The target is the DNA2/NAM7 helicase-like C-terminal domain-containing protein of Helicobacter pylori: MIKNTSQFYDPKNIIRWINVEREHQLEKTSRYNKDQVQKIIELLEQINRALNQRKIRKTIGIITPYNAQKRCLRSEVEKCGFKNFDELKIDTVDAFQGEEADIIIYSTVKTYGNLSFLLDSKRLNVAISRAKENLIFVGKKSFFENLRSDEKNIFSAILQVCR

The starting design is a 65-residue minibinder: MSKKQFLKYFKNFLRFIKALKERGHFEAMEAVADMARIFIRQDSKGLSKKEIKKTFDEIEKIVNS

Computed backbone of the complex, before any changes:
């Protein structure tokens, strides 16, 4: 099924979640998720094409909590040679030092285990505060939906909006 | 973080809260508002007490409007 490229670049759809079911992989003390990397590349191809068709340029920030995922993203995204972004920054959430980006893509990576690292409010604040127009999460929805009902978090609230 | 940086990032929170409210996504709006309140508490060291109160009031103005 071919997704509509304008759907991924739509200012009215300000927060989105793209589901990726494949379990993450381990690398020593870090984690990565190759399927999320590949989905992000597909997303970037769609955004780049939509921007080209509209003859506009935007800035992109790709952030993730894990160093191993950052390295995978940088390696694979650099191979693509996208031309319609004014800026494309890829970094960990903790190290992201860009001012803002029009579109922030957050690769969550983790699909099982403890969520406390991802629920840290400072990391969540980075994801939200650096996005000017669109915030796109990429990750396993059900992992975040199964949190305790008596402790709300931003992921579960966003998933309710994103169905 | 500097006061200038804080206010720039806070503006993005307000933009999201406003947009979610306009679209009828009230639970998500409240969740983002809660994150903005946490952001103020954690990162507003460059602001006076009066300025900090103003930021909380700006959130409530949107949420309750």
């Amino acid at each position: 099924m071919i997704k509509n490229t304008s759907q991924f670049y739509d200012p009215k759809n300000i927060i989105r979640w793209i589901n990726v079911e494949r379990e993450h992989q381990l690398e020593k003390t870090s984690r990565y998720n190759k399927d999320q990397v590949q989905k992000i590349i597909e997303l970037l191809e769609q955004i780049n094409r939509a921007l080209n068709q509209r003859k506009i340029r935007k800035t992109i920030g790709i952030i993730t909590p894990y160093n191993a995922q950052k390295r995978c993203l940088r390696s694979e995204v650099e191979k693509c040679g996208f031309k319609n972004f004014d800026e494309l920054k890829i970094d960990t959430v903790d190290a992201f030092q860009g001012e803002e980006a029009d579109i922030i893509i957050y690769s969550t990576v983790k699909t099982y285990g403890n969520l406390s690292f991802l629920l840290d409010s400072k990391r969540l604040n980075v994801a939200i505060s650096r996005a000017k127009e669109n915030l796109i999460f990429v990750g396993k929805k059900s992992f975040f939906e199964n949190l305790r009902s008596d402790e709300k978090n931003i992921f579960s609230a966003i998933l309710q909006v994103c169905r | 973080m500097s006061k200038k940086q804080f206010l720039k990032y806070f503006k993005n929170f307000l933009r999201f809260i406003k947009a979610l409210k306009e679209r009828g996504h009230f639970e998500a709006m409240e969740a983002v508002a809660d994150m903005a309140r946490i952001f103020i508490r954690q990162d507003s060291k460059g602001l006076s007490k009066k300025e900090i109160k103003k930021t909380f009031d700006e959130i409530e103005k949107i949420v309750n409007s």

The site centers on the target helix running from S121 to R130. On one side lie the loop residues G98 to E100; on the other is a hydrophobic surface formed by I14, I15, I128, L135, I154, I158 and V161. The binder's first helix presents Y9, N12, F13 and F16, and its second presents M35, F39 and Q42.

Nothing here is measured in the lab: both the structures and the effects of mutations are computed. Each candidate is built on, and compared with, the best design so far, the incumbent.

## Candidate 1

L20F/M35Q scores level with the starting design, which stays. On helix 1, F20 trades target I14 for I15 and V161. On helix 2, Q35 loses methionine's contact with target I154 but hydrogen-bonds to N125 and the S121 backbone, so a polar side chain appears tolerable here.

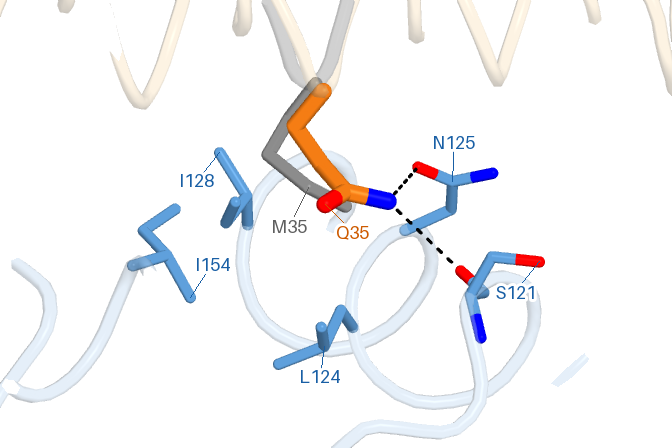
M35Q near target S121, N125 and I154, with the old side chain gray, the new one orange and target residues blue. Only one of the repeated predictions is pictured each time, with dashes for its possible hydrogen bonds; the discussion ignores those that don't recur across predictions.

## Candidate 2

M35N/I38E/T55A scores above the incumbent and replaces it. N35 gives up much of methionine's packing but keeps target I128, and hydrogen-bonds to N125 through both side chain and backbone. That pairing is the likeliest cause, though it is not isolated. Position 38 only grazes the target before and after, and 55, on helix 3, makes no lasting contact.

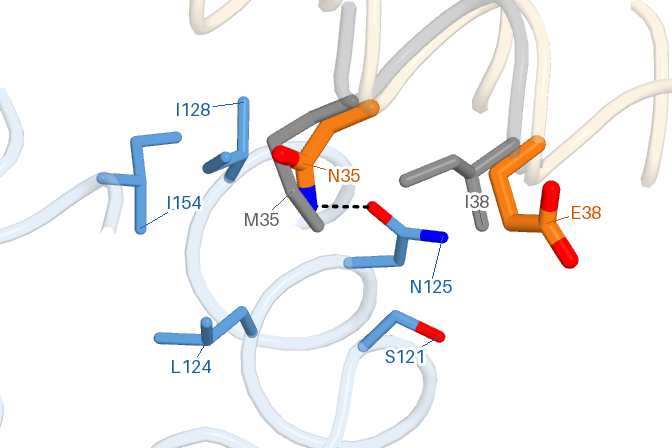
M35N and I38E with target S121, N125 and I128.

## Candidate 3

N12W/H25W scores far below the incumbent, and no reliable pose emerges. N12 had hydrogen-bonded to target E100 and the S129 backbone, while H25, in the loop after helix 1, lay against V161. Either bulky indole could be responsible.

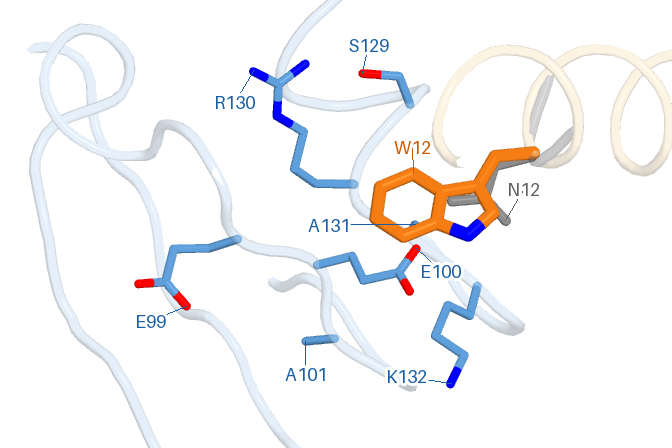
N12W superposed on the incumbent's pose, near target E100, S129 and K132.

## Candidate 4

N12F/F13N is computed to be strongly unfavorable, and the binder cannot be placed with confidence. The swap puts a nonpolar ring where N12 made hydrogen bonds, and a small amide where F13 covered target N125, I128 and S129. Both are plausible mismatches.

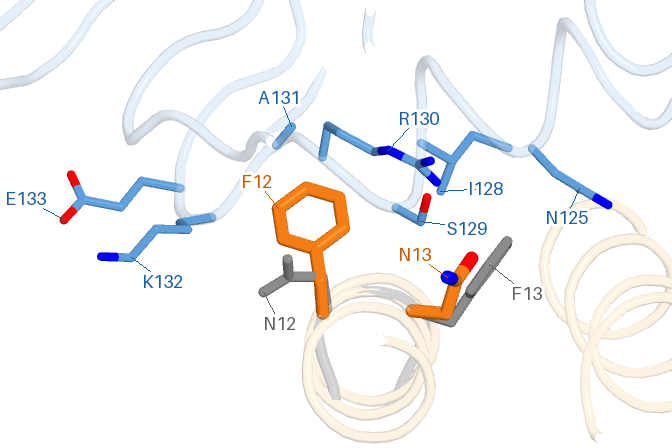
N12F and F13N superposed on the incumbent's pose, near target N125, I128 and S129.

## Candidate 5

K8N/F16V scores far below the incumbent. F16, on helix 1, spanned target I14, I15, A131 and L135, whereas valine reaches only I14, probably leaving hydrophobic surface uncovered. N8 turns lysine's contact with target E100 into a hydrogen bond, but binder N12 loses its own bond to that glutamate.

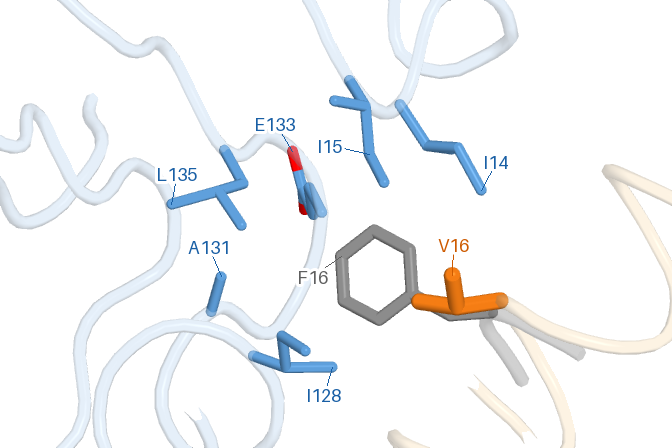
F16V with target I14, I15, A131 and L135.

## Candidate 6

F26K/V32F is computed to be favorable and becomes the incumbent. Both sit on helix 2, but position 26 has no sustained target contact with either side chain. V32 only brushed target I128 and I154; F32 packs against both, plus I15 and I158. Filling this isoleucine-lined patch is the probable gain, even though binder N35 loses I128.

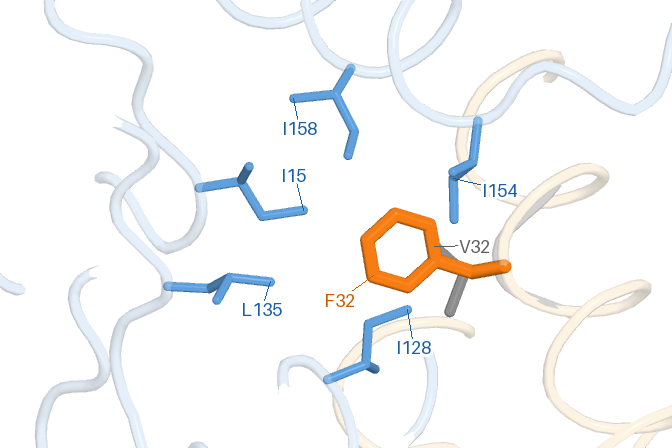
V32F among target I15, I128, I154 and I158.

## Candidate 7

F13Y/F32V/N35T scores far below the incumbent. Valine again falls short of the target's isoleucines, and T35 rests on N125 and I128 without asparagine's hydrogen bonds. Y13 and binder Q42 each gain a bond to N125, which apparently does not compensate.

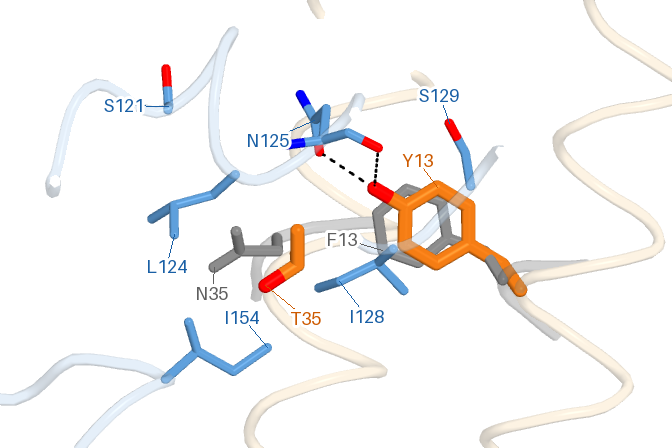
F13Y and N35T with target N125, I128 and S129.

## Candidate 8

F13K/E38R is computed to be strongly unfavorable, and the binder adopts a different pose. K13 forms a salt bridge with target E100 in place of the ring's packing on N125, I128 and S129. Position 38, previously peripheral, now brings a positive charge close to target R130. A new salt bridge means little when it comes with a displaced interface.

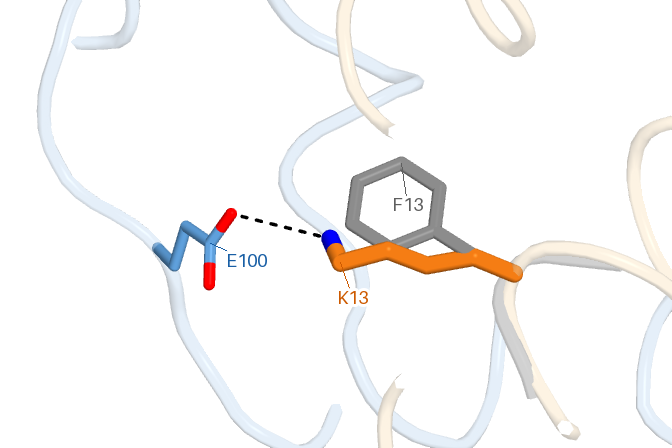
F13K and target E100, with the incumbent superposed on the candidate's pose.

## Candidate 9

Q5D/F13T/F32G scores far below the incumbent. Two rings go at once: T13 scarcely reaches target I128 and S129, and G32 only skims I154. Binder F16 also loses target I14 and A131. The lost packing probably matters more than D5, which gives up just a glancing contact with target G98.

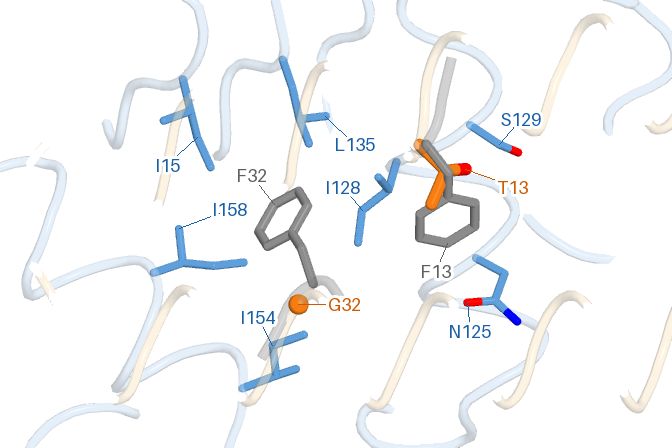
F32G and F13T with target I15, I128, S129 and I154.

## Candidate 10

N12Y/H25F is computed to be strongly unfavorable. The pose shifts, and neither new ring holds a target contact, so the bonds to E100 and S129 and the packing on V161 all vanish. As in candidates 3 and 4, position 12 seems ill suited to an aromatic residue, though it never changes alone.

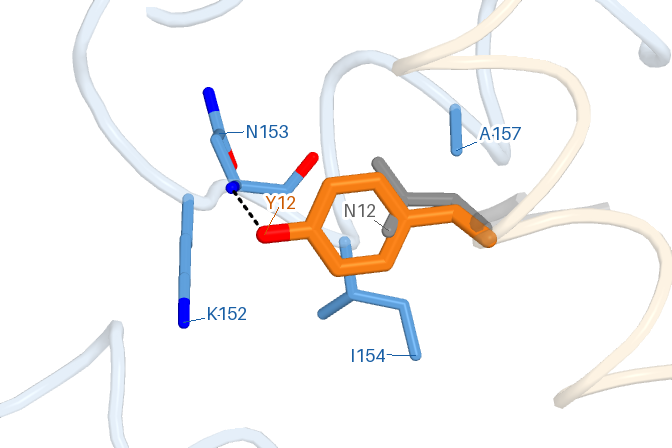
N12Y near target K152, N153 and I154, with the incumbent superposed on the candidate's pose.

## Candidate 11

Q5T/Y9H/F32V scores below the incumbent. H9 keeps most of tyrosine's contacts, trading a hydrogen bond to the target's E99 backbone for one to R130, and position 5 still only grazes G98. The clearer loss, and likelier cause, is V32, which retains just I154 of the target's isoleucine patch.

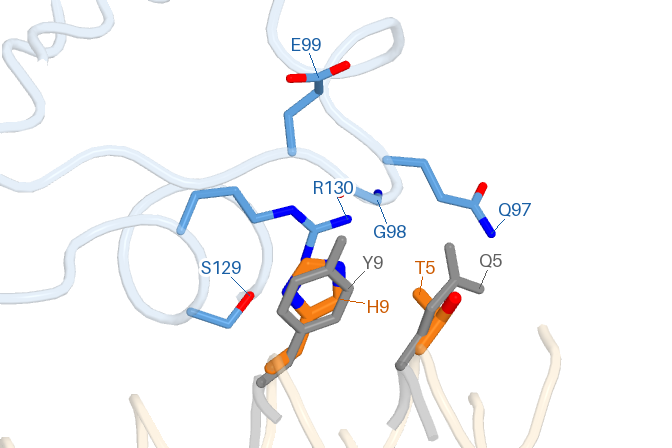
Y9H and Q5T with target G98, E99 and R130.

## Candidate 12

H25R/D43A is computed to be unfavorable. R25 lies against target V161 as histidine did, A43 on helix 2 gives up a marginal contact with K122, and binder A31 slips off I154. These small changes offer no clear explanation.

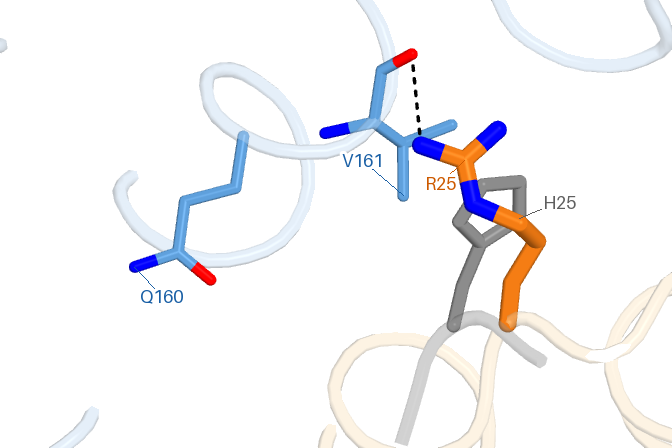
H25R beside target Q160 and V161.

## Candidate 13

N12W/N35S scores far below the incumbent and yields no trustworthy pose. It removes the asparagine bonded to target E100 and S129 together with the one bonded to N125. Tryptophan at 12, shared with candidate 3, is the stronger suspect.

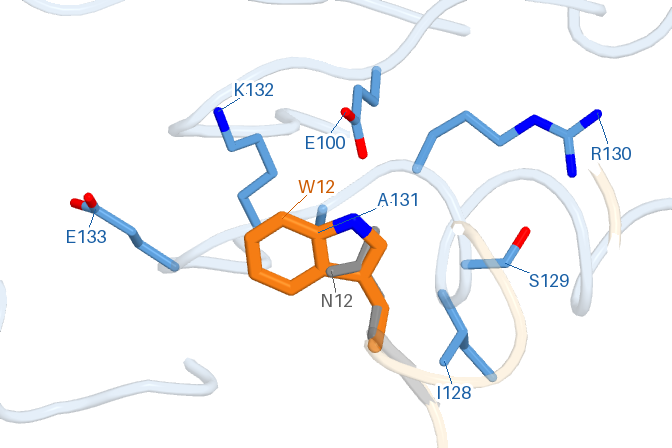
N12W superposed on the incumbent's pose, near target E100, S129 and A131.

## Candidate 14

R15M/F39I is computed to be strongly unfavorable. Binder R15, on helix 1, donated hydrogen bonds to the backbone of target K132 and E133; methionine still touches E133 but cannot supply them. I39 contacts target N125 as F39 did. The lost bonds are the visible difference, though the smaller side chain at 39 may also contribute.

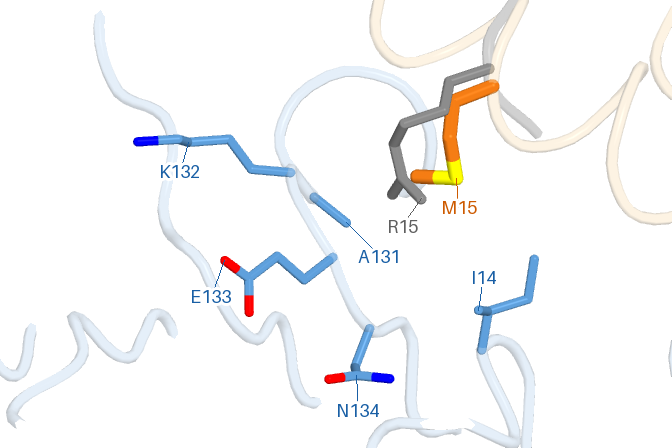
R15M with target K132 and E133.

## Candidate 15

F13L/A28G/D34L scores below the incumbent. L13 keeps target I128 and S129 but loses N125. On helix 2, G28 loosens alanine's contact with target A157 and may weaken the helix, while L34 drops a faint contact with K152. Binder A31 and N35 also lose I154, so the cost may be shared.

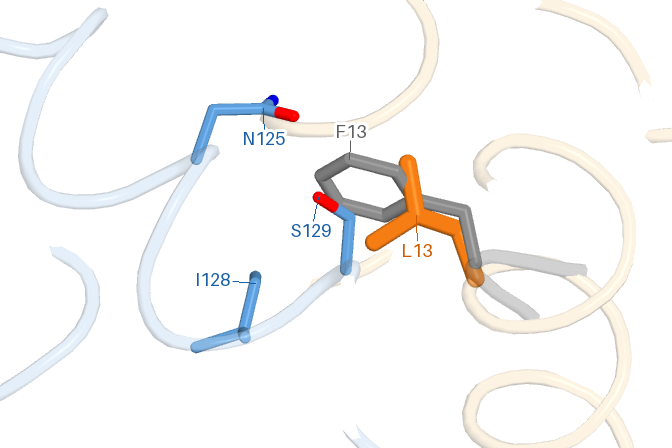
F13L with target N125, I128 and S129.

## Candidate 16

F13H/L20F is computed to be unfavorable. H13 touches the same target residues as phenylalanine, but binder N35 loses its backbone hydrogen bond to N125. F20 adds target V161 to I15, and was part of a neutral pair in candidate 1, so suspicion falls on the smaller, more polar ring at 13.

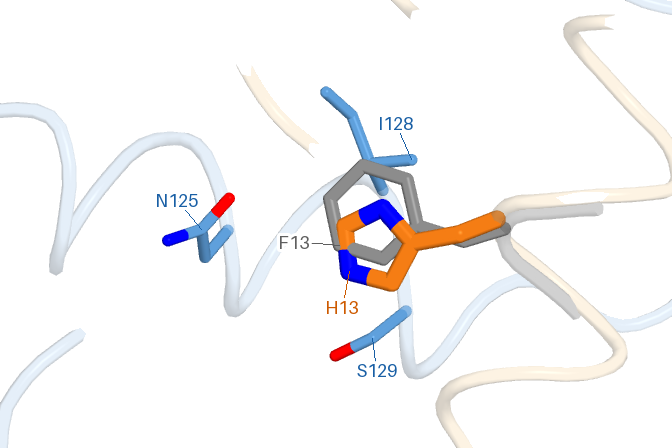
F13H against target N125, I128 and S129.

## Candidate 17

F32W/D34S/N35S scores about even with the incumbent, which is retained. W32 covers the same target isoleucines as F32 and also reaches L135. S35 loses the hydrogen bonds to target N125, and S34 the slight touch on K152. Extra packing may offset the missing bonds; either way, N35 is dispensable in this setting.

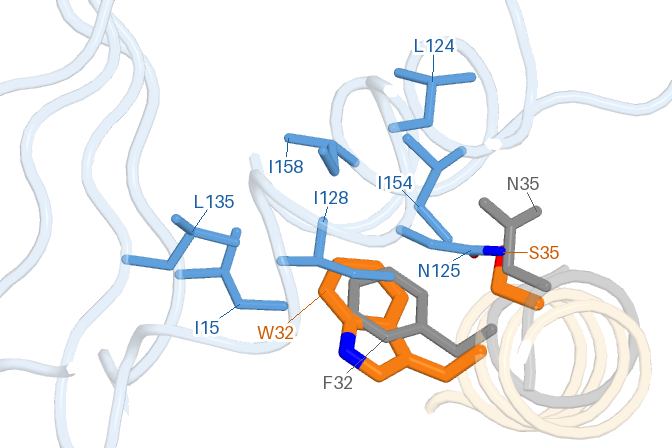
F32W and N35S with target I15, N125, I128 and L135.

## Candidate 18

Y9N/A31M scores above the incumbent and takes its place. N9 keeps target S129 and R130 but gives up tyrosine's hydrogen bonds to the G98 and E99 backbone. On helix 2, where alanine reached only target I154, the long, flexible M31 extends to K152 and N153 as well. This wider coverage plausibly supplies the gain, although the two effects cannot be separated.

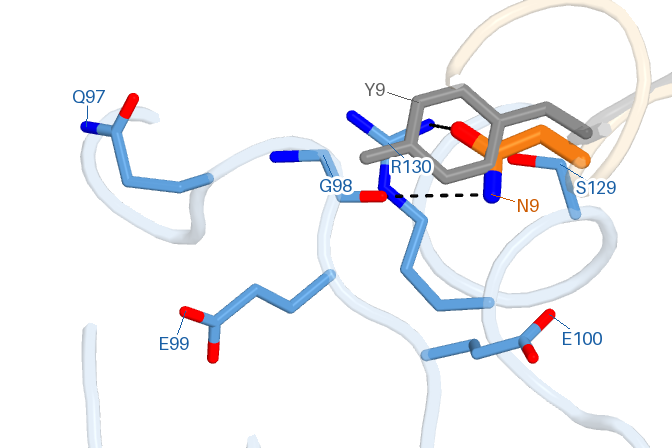
Y9N with target G98, E99, S129 and R130.

## The final design

Candidate 18 is the best overall, carrying Y9N/F26K/A31M/V32F/M35N/I38E/T55A. It scores far above the start and its interface is predicted with confidence, though whether it really binds is unknown.

Its sequence is: MSKKQFLKNFKNFLRFIKALKERGHKEAMEMFADNAREFIRQDSKGLSKKEIKKAFDEIEKIVNS

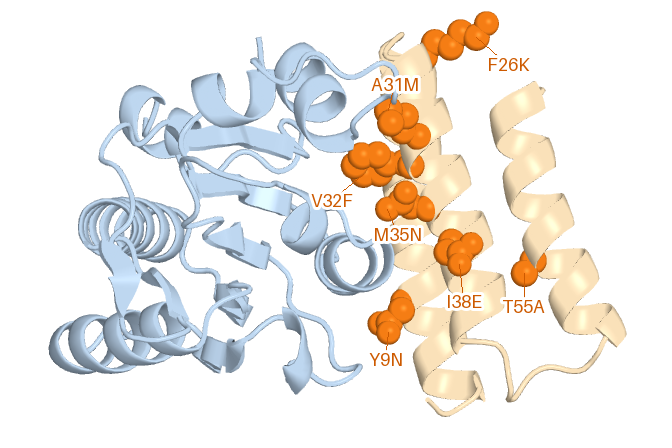
The final complex, with the target pale blue, the binder pale orange and the side chains that differ from the start as orange spheres.

## What this target wants

The predictions favor an aromatic core on the binder: F13 over target N125, I128 and S129, F16 over I14, I15 and L135, and phenylalanine or possibly tryptophan at 32 among I15, I128, I154 and I158. M31 extends that packing toward target K152 and N153.

Around the core, they favor well-placed hydrogen bonds: binder N12 to target E100 and the S129 backbone, R15 to the K132 backbone and, less strictly, N35 to N125. Position 9 can do without its ring, and 26 and 55 lie outside the interface.

They disfavor aromatic residues at 12, any of the replacements tried for F13, small side chains at 16 or 32, and probably the loss of R15. Since mutations always come in groups, these preferences are inferences, firmest where a pattern recurs, as it does at 12, 13 and 32.